# Mutational analysis of a minibinder against a DUF1122 domain-containing protein

The target was a bacterial DUF1122 domain-containing protein.

Target sequence: MRLSKTTIDDLRSRLREGTEWGEGRFYAVKVKVGRFAEEEDFVMVLEDKHILTVKLFYGREPYWKPWAELFDIDTSFFESPAEDWLYRLLSDRFDRLFVEYYTDPKTMWELKKGVPVEETRLGKKLRDLGYVRFRDWYIPEGGREGGYKIQAER

Starting minibinder sequence: GLVPMPKGGGTKAERKAERLLYISYLQDHIKAIEKAIPRKKKVHKLYIKASKDPKKARRIAKAHLKRMKATLKELKKMLAEAKAAE

Predicted starting complex, target first:
Amino acid sequence: MRLSKTTIDDLRSRLREGTEWGEGRFYAVKVKVGRFAEEEDFVMVLEDKHILTVKLFYGREPYWKPWAELFDIDTSFFESPAEDWLYRLLSDRFDRLFVEYYTDPKTMWELKKGVPVEETRLGKKLRDLGYVRFRDWYIPEGGREGGYKIQAER
Amino acid sequence: GLVPMPKGGGTKAERKAERLLYISYLQDHIKAIEKAIPRKKKVHKLYIKASKDPKKARRIAKAHLKRMKATLKELKKMLAEAKAAE
């Protein structure tokens, strides 16, 4: 089920506006638009520092549900106010999220020790936002680039 | 911040198991960064191309890559130290 144009436009606007993080502003710069505007990539920056990359897929009828993926994440993002802001923003619009975690040392160490995904530092934040099914893509098999991603769904 | 080597409490066996697990964690983290570097370069090319200020975008991209490589170097140092504590 594809996201509506109104939802997509609002999301674009909120990403561009961004949020305050300390004395700086954390905001998106669009870097790619997919064919038929089904997919968009953003680089999120704090001042002149690349913090993470966001890939959004808005869905394609009838089979391809919307999802968001966060990757190439600077360690400073985790446990920051920007983390909570971005998860909330995306959770309001996407039933499926992927978050690359190898630069979140606490989450990566917890997973290595066998802590269930939804009980890790990162997983708890997503669970608190209403996600209920979690998967750890420790070593990618097939269709997704890279590993070390938590998949959260609702 | 990077996870420091755990300070053991517990039995000799428990401390050894935790150190080996920590070594495995460091190895996985290093592998993840090594895999991510070429992907990051691809994303940075897109970022520079899309930017209204390409000179600033190149500086941002170069600084980010430099931080990734510095982290990789530190992780390799930590791994060597963890193995030597054996």

Every structure described here, and every gain, loss or neutral effect on binding, was computed rather than measured.

## 1. Binder positions 3, 21, 28 and 39

The first variant mutated valine 3 to isoleucine, leucine 21 to phenylalanine, aspartate 28 to arginine and arginine 39 to glutamine. It was predicted to bind far more weakly than the starting design, which remained the lead.

The complex could not be modelled reliably. Originally, the binder's Val3, in the N-terminal loop, and Leu21, in helix 1, both lay against target Trp109. Further along that helix, Asp28 formed a salt bridge with target Lys112, and Arg39 paired with target Asp72 and Glu100. Reversing one charge and removing the other plausibly did harm, although neither change was isolated.

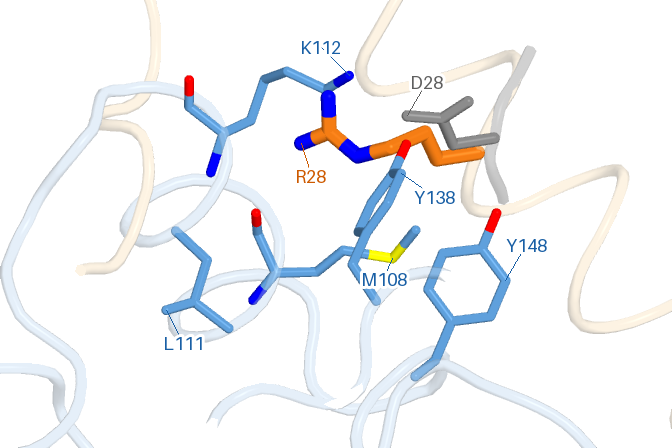
Aspartate 28 to arginine, overlaid on the earlier design's pose near target Lys112, Tyr138 and Tyr148, with the old side chain gray, the new one orange and target residues blue. Throughout, dashed lines are the polar contacts of just the one model drawn; the text goes by what most predictions agree on, which may be fewer bonds.

## 2. Binder position 3

The outcome of mutating valine 3 to leucine was a predicted gain in binding, and this variant became the current lead.

Valine had touched target Pro105 and Trp109, whereas leucine kept only the tryptophan. The binder's His29 also lost contact with target Met108. Leucine may have fitted the aromatic ring better, but the contacts alone did not explain the gain.

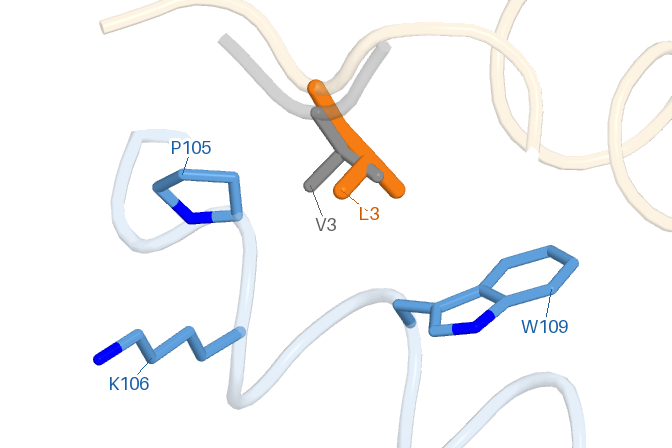
Valine 3 to leucine beside target Pro105, Lys106 and Trp109.

## 3. Binder positions 3, 21 and 46

Mutating leucine 3 to valine, leucine 21 to glutamate and leucine 46 to aspartate gave a binder predicted to be much poorer than the current lead, and it was discarded.

Val3 recovered the contact with target Pro105. Leu21 had covered target Trp109, Lys112 and Lys113, but glutamate reached only Trp109. Asp46, like the leucine before it, merely grazed the target near Val31. Reduced nonpolar packing at position 21 may have contributed, and a new salt bridge from the binder's Glu18 to target Lys113 evidently did not compensate.

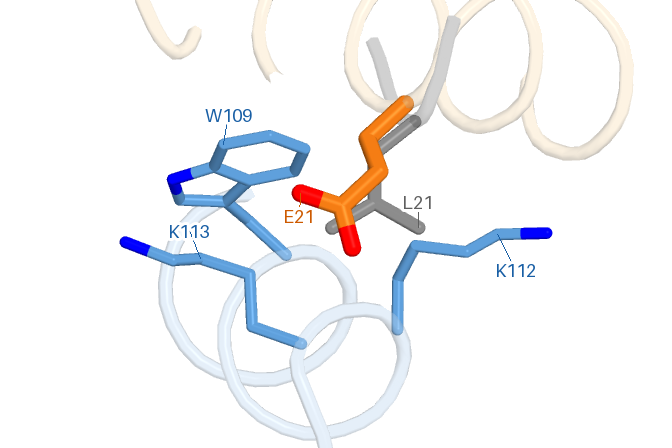
Leucine 21 to glutamate beside target Trp109, Lys112 and Lys113.

## 4. Binder positions 29, 32, 50 and 56

Here histidine 29 to arginine, alanine 32 to phenylalanine, alanine 50 to methionine and lysine 56 to arginine were examined together. Predicted binding was greatly diminished, and the lead was unchanged.

Arg29 exchanged packing against target Tyr102 for a hydrogen bond to its backbone and contact with Met108. Ala32 had nestled against target Tyr102 and Tyr148, but phenylalanine touched only Tyr102, suggesting a space suited to a small residue. Met50 added contact with target Lys30, and Arg56, in helix 2, preserved the salt bridge to target Asp48. The loss could not be assigned to one mutation.

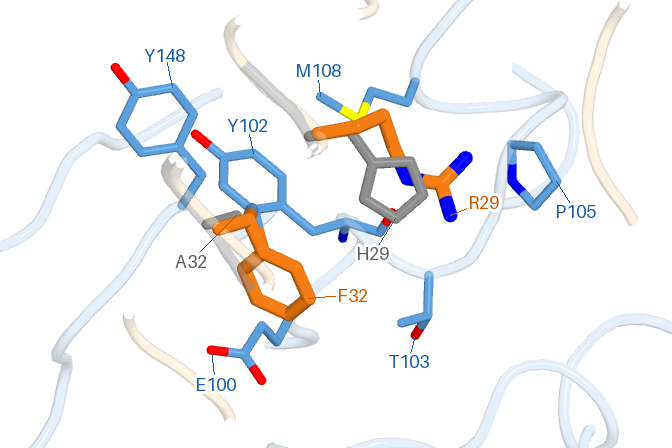
Alanine 32 to phenylalanine and histidine 29 to arginine near target Tyr102, Met108 and Tyr148.

## 5. Binder positions 3, 25, 46 and 56

The next variant mutated leucine 3 to phenylalanine, tyrosine 25 to arginine, leucine 46 to methionine and lysine 56 to glutamate. It was predicted to bind far more weakly than the current lead and was set aside.

No dependable binding arrangement emerged. The binder's Tyr25 had rested on target Met108, Trp109 and Lys112, a largely nonpolar patch with a positive edge that would presumably disfavor arginine. Glu56 replaced the salt-bridge partner of target Asp48 with a like charge. Either could have contributed, as could the changes at positions 3 and 46.

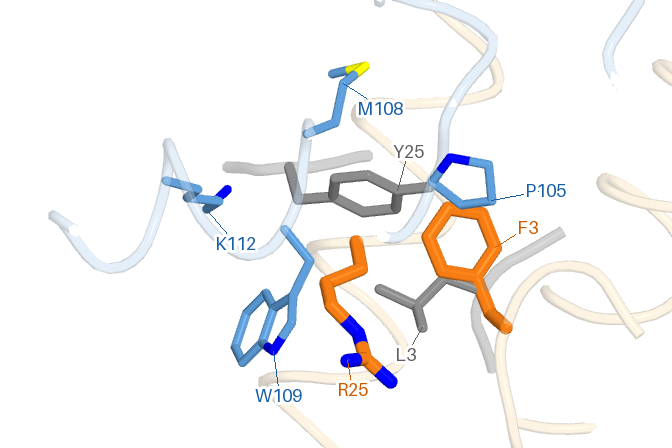
Tyrosine 25 to arginine and leucine 3 to phenylalanine near target Pro105, Met108, Trp109 and Lys112.

## 6. Binder position 6

The outcome of mutating proline 6 to methionine was a predicted loss of binding, so proline was retained.

Both residues touched target Trp109, but with methionine the binder's Pro4 took over from Leu3 against that ring, and Tyr25 lost contact with target Lys112. Proline restricts the backbone and may have held the loop in a favorable shape.

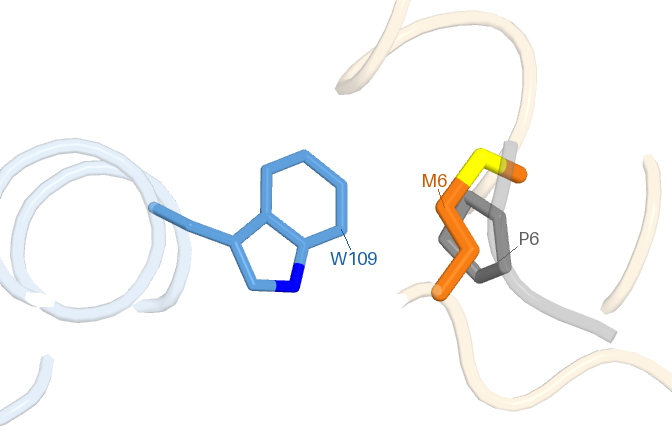
Proline 6 to methionine beside target Trp109.

## 7. Binder position 1

Mutating glycine 1 to valine gave a binder predicted to be on par with the current lead, and the change was not adopted.

Glycine had only brushed target Thr75 and Pro105. Valine formed a hydrogen bond to Thr75 through its backbone, so the added side chain seemed to offer little.

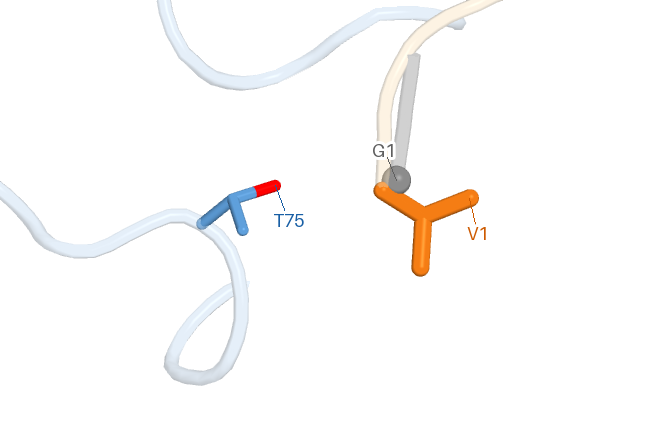
Glycine 1 to valine beside target Thr75.

## 8. Binder position 28

Here aspartate 28 to glutamate was examined. Predicted binding was sharply diminished, and aspartate stayed.

Glutamate preserved the salt bridge to target Lys112 and the packing against Tyr148, while gaining packing and a hydrogen bond with Tyr138. These contacts did not account for the loss. The longer side chain may have been strained, but in any case conserving the charge was not enough.

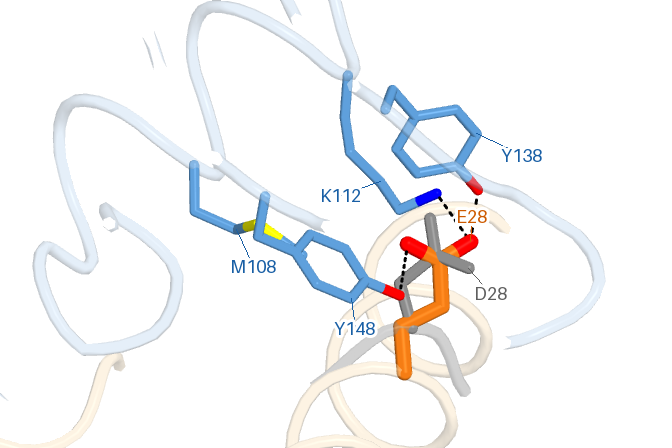
Aspartate 28 to glutamate near target Lys112, Tyr138 and Tyr148.

## 9. Binder positions 3, 33 and 43

This variant mutated leucine 3 to valine, isoleucine 33 to threonine and valine 43 to isoleucine. It was predicted to bind more strongly than the current lead and replaced it.

Val3 again touched both Pro105 and Trp109 of the target. Thr33 largely withdrew from target Tyr102, and the binder's Ile43 gave up packing against target His50 for marginal contact with the target's Val43, Thr53 and Asp72. Because position 3 had simply reverted, the advantage over the starting design lay with the two helix 1 mutations, although their weaker contacts did not explain it.

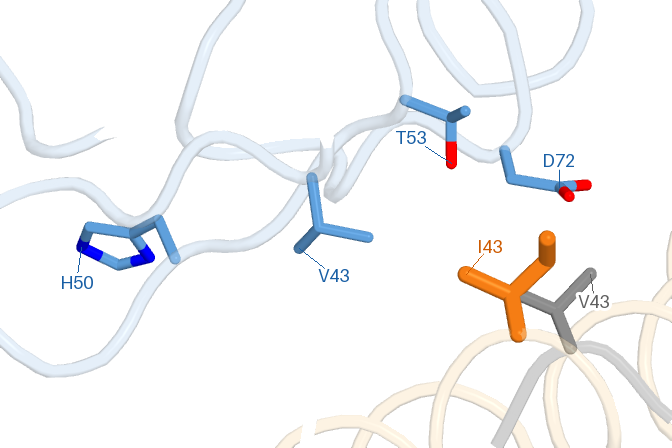
Binder valine 43 to isoleucine near target Val43, His50, Thr53 and Asp72.

## 10. Binder position 21

The outcome of mutating leucine 21 to glutamate alone was a predicted loss of binding, and the lead kept its leucine.

As in variant 3, glutamate touched target Trp109 but lost the packing against Lys112 and Lys113. It formed no salt bridge with either lysine, so in this setting it apparently surrendered nonpolar contact without gaining a charge pair.

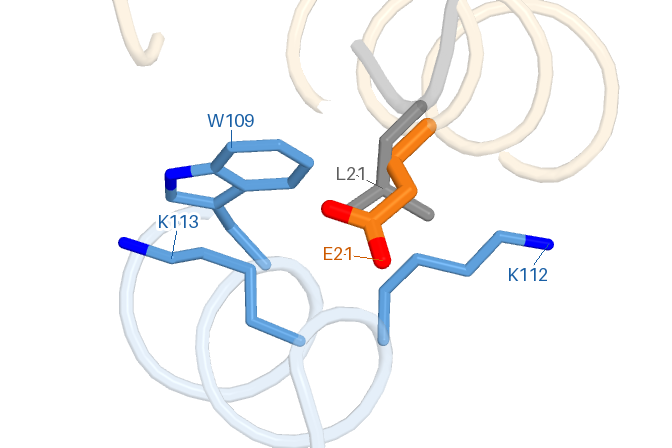
Leucine 21 to glutamate near target Trp109, Lys112 and Lys113.

## 11. Binder positions 21, 25, 31 and 64

Mutating leucine 21 to glutamate, tyrosine 25 to isoleucine, lysine 31 to arginine and histidine 64 to asparagine gave a binder predicted to be better than the current lead. All four mutations were carried forward.

Glu21 now retained leucine's contacts and added a salt bridge to target Lys113. Ile25 covered target Met108, Trp109 and Lys112, as tyrosine had. Arg31 settled against target Pro140, and Asn64, in helix 2, hydrogen-bonded to the backbone of target His50, where both predecessors had scarcely reached the target. Some contacts with target Asp48 and Asp72 were lost.

Since Glu21 alone had been unfavorable, its companions made the difference. The smaller Ile25, one helical turn away, may have let the glutamate reach the lysines, but no variant isolated this.

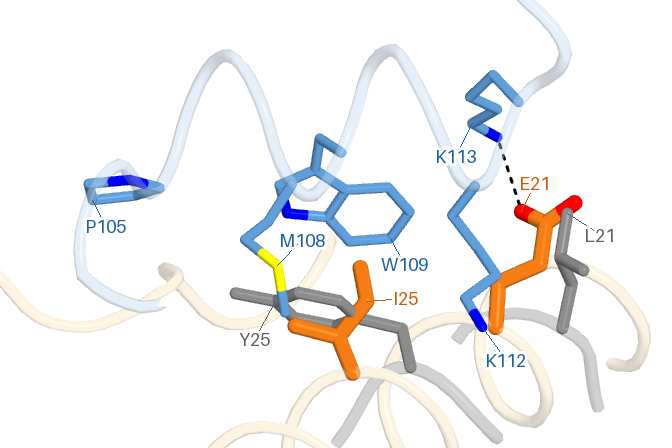
Tyrosine 25 to isoleucine and leucine 21 to glutamate near target Met108, Trp109, Lys112 and Lys113.

## 12. Binder positions 28, 35, 50 and 56

Here aspartate 28 to serine, lysine 35 to histidine, alanine 50 to valine and lysine 56 to valine were examined. Predicted binding was diminished, and none was kept.

Ser28 still hydrogen-bonded to target Tyr138 but lost the salt bridge to Lys112 and the hydrogen bond to Tyr148. Val56 gave up the salt bridge to target Asp48. His35 lost a marginal contact with target Gly142 and Gly143, while Val50 touched target Val29 as alanine had. The missing charge pairs were the likeliest explanation.

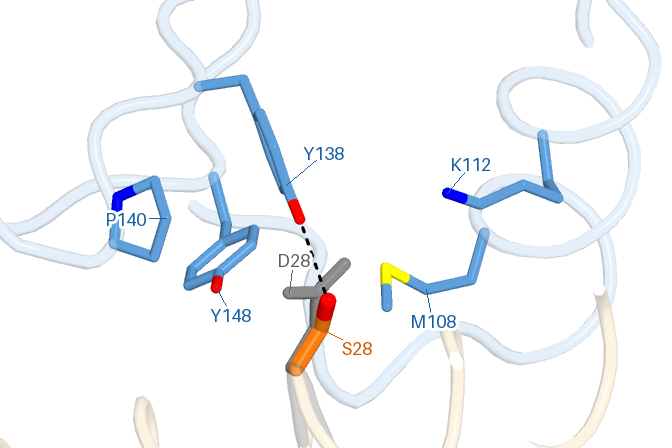
Aspartate 28 to serine near target Lys112, Tyr138 and Tyr148.

## 13. Binder positions 47, 56 and 59

This variant mutated tyrosine 47 to lysine, lysine 56 to arginine and arginine 59 to proline. It was predicted to bind far more weakly than the current lead, which stood.

The binder could not be placed on the target with confidence. Its Tyr47 had lain across target Tyr27, Val43 and Val45, a nonpolar strand surface ill suited to lysine. Position 59 had hardly touched the target, but proline there could have disrupted helix 2. Arg56 at least conserved the charge facing target Asp48.

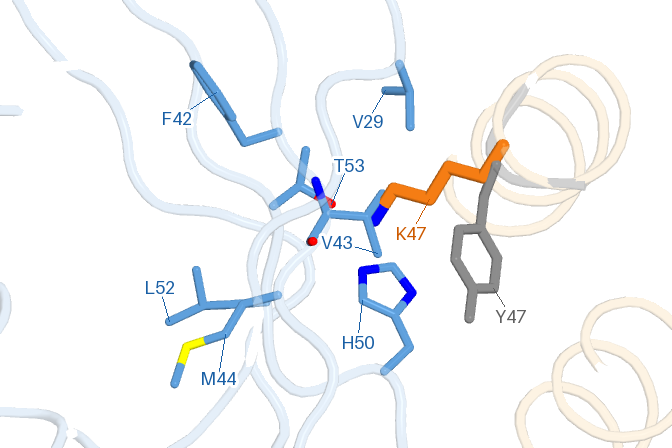
Tyrosine 47 to lysine, overlaid on the earlier design's pose near target Val29, Val43 and His50.

## 14. Binder position 21

The outcome of mutating glutamate 21 to glutamine was no real change in predicted binding, and glutamate remained.

Glutamine still lay against target Trp109 and Lys112, and a hydrogen bond to Lys113 replaced the salt bridge. The binder's Lys35 also gained a hydrogen bond to the backbone of target Gly143. The negative charge at position 21 therefore appeared dispensable.

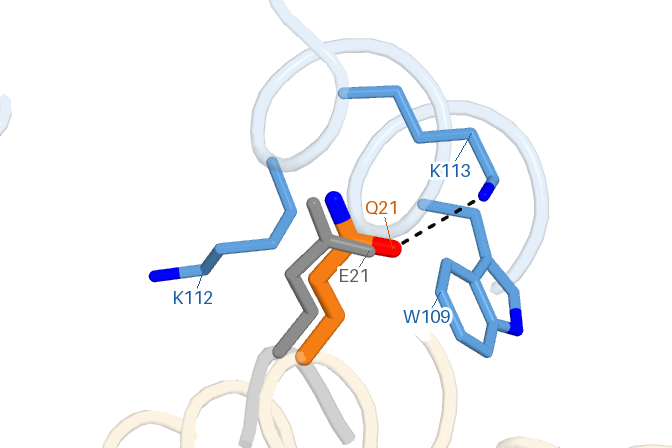
Glutamate 21 to glutamine beside target Trp109, Lys112 and Lys113.

## 15. Binder positions 21, 25, 39 and 59

Mutating glutamate 21 to arginine, isoleucine 25 to leucine, arginine 39 to proline and arginine 59 to phenylalanine gave a binder predicted to be poorer than the current lead, and it was not pursued.

Arg21 and Leu25 preserved the packing around target Trp109, but the salt bridge to Lys113 disappeared. Pro39 lost arginine's contacts with target Phe71, Asp72 and Glu100 and may also have bent helix 1. Phe59 made no lasting contact. Position 39 was a plausible, though unproven, source of the decline.

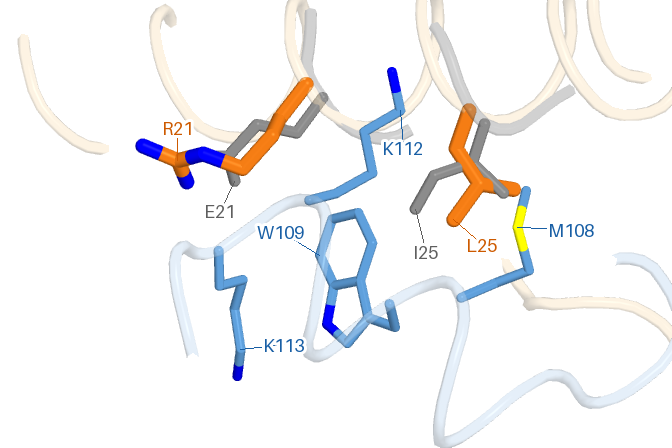
Glutamate 21 to arginine and isoleucine 25 to leucine near target Met108, Trp109, Lys112 and Lys113.

## 16. Binder positions 36, 39, 44 and 64

Here alanine 36 to methionine, arginine 39 to lysine, histidine 44 to leucine and asparagine 64 to phenylalanine were examined. Predicted binding was greatly diminished, and the lead was retained.

No convincing complex was obtained. The binder's His44 and Asn64 had both hydrogen-bonded to target His50, which their nonpolar replacements could not do through their side chains. Lys39 kept its charge but lacked arginine's broad guanidinium group for engaging target Asp72 and Glu100, and Met36 may have crowded target Asp72 and Tyr102. These effects could not be separated.

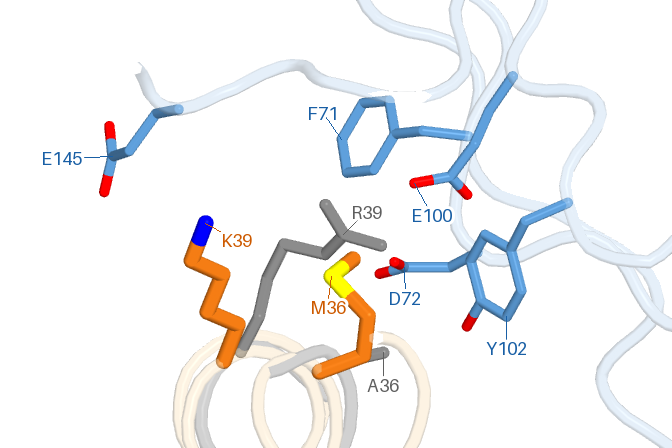
Arginine 39 to lysine and alanine 36 to methionine near target Phe71, Asp72, Glu100 and Tyr102.

## 17. Binder position 47

This variant mutated tyrosine 47 to valine. It was predicted to bind more weakly than the current lead, so tyrosine was kept.

Valine touched target Val45 and Asp48 but no longer reached the target's Tyr27 or Val43. Although the binder's Lys40 and Ile43 gained contacts with target His50, Arg39 lost those with target Phe71 and Glu100. The large ring thus seemed both to cover the strand surface and to help position helix 1.

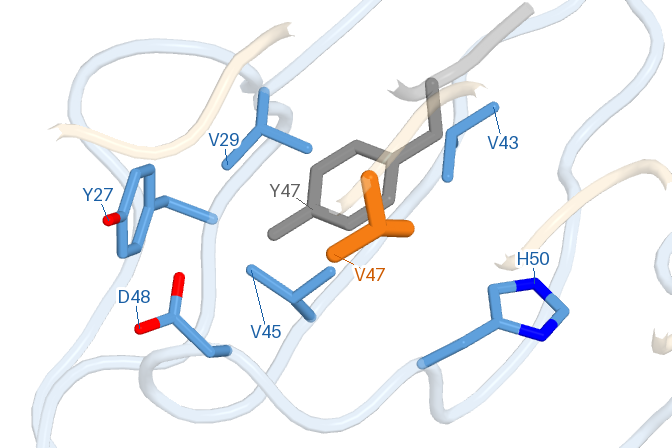
Tyrosine 47 to valine near target Tyr27, Val43, Val45 and Asp48.

## The final design and the preferences of the target

Variant 11 was the best overall, with a confidently modelled interface and far stronger predicted binding than the starting design. It differed from the start by Glu21, Ile25, Arg31, Thr33, Ile43 and Asn64.

Final sequence: GLVPMPKGGGTKAERKAERLEYISILQDHIRATEKAIPRKKKIHKLYIKASKDPKKARRIAKANLKRMKATLKELKKMLAEAKAAE

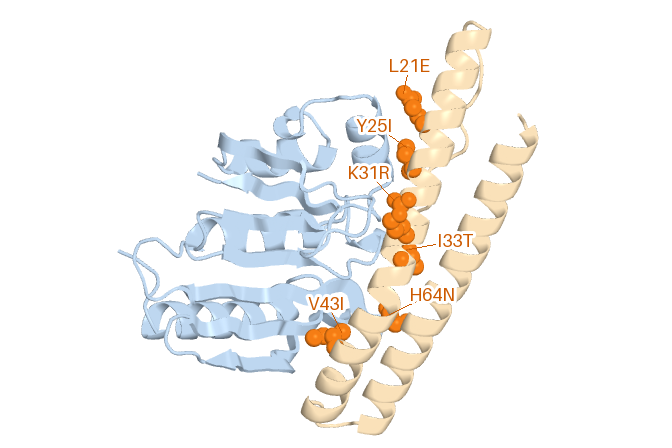
The final complex, with the target pale blue, the binder pale orange and side chains that differ from the start shown as orange spheres.

The predictions favored nonpolar cover at both ends of the interface. Around target Trp109, this came from the binder's Pro6, valine or leucine at position 3, Tyr22 and Ile25. On the target's strands, it came from the large aromatic Tyr47. Between them, the clearest preference was for aspartate at binder position 28, paired with target Lys112 and hydrogen-bonded to Tyr138 and Tyr148.

Evidence from combined mutations also favored, less firmly, binder Arg39 against target Asp72 and Glu100, Lys56 against target Asp48, a small residue at position 32, and hydrogen-bonding side chains at positions 44 and 64 facing target His50. Binder position 21 accepted glutamate or glutamine in the final setting, although leucine was preferred to glutamate before the accompanying mutations.

The predictions argued against lengthening the binder's Asp28, shrinking Tyr47 or replacing Pro6, and more tentatively against reversing paired charges, putting charges on the nonpolar patches or introducing proline into the helices.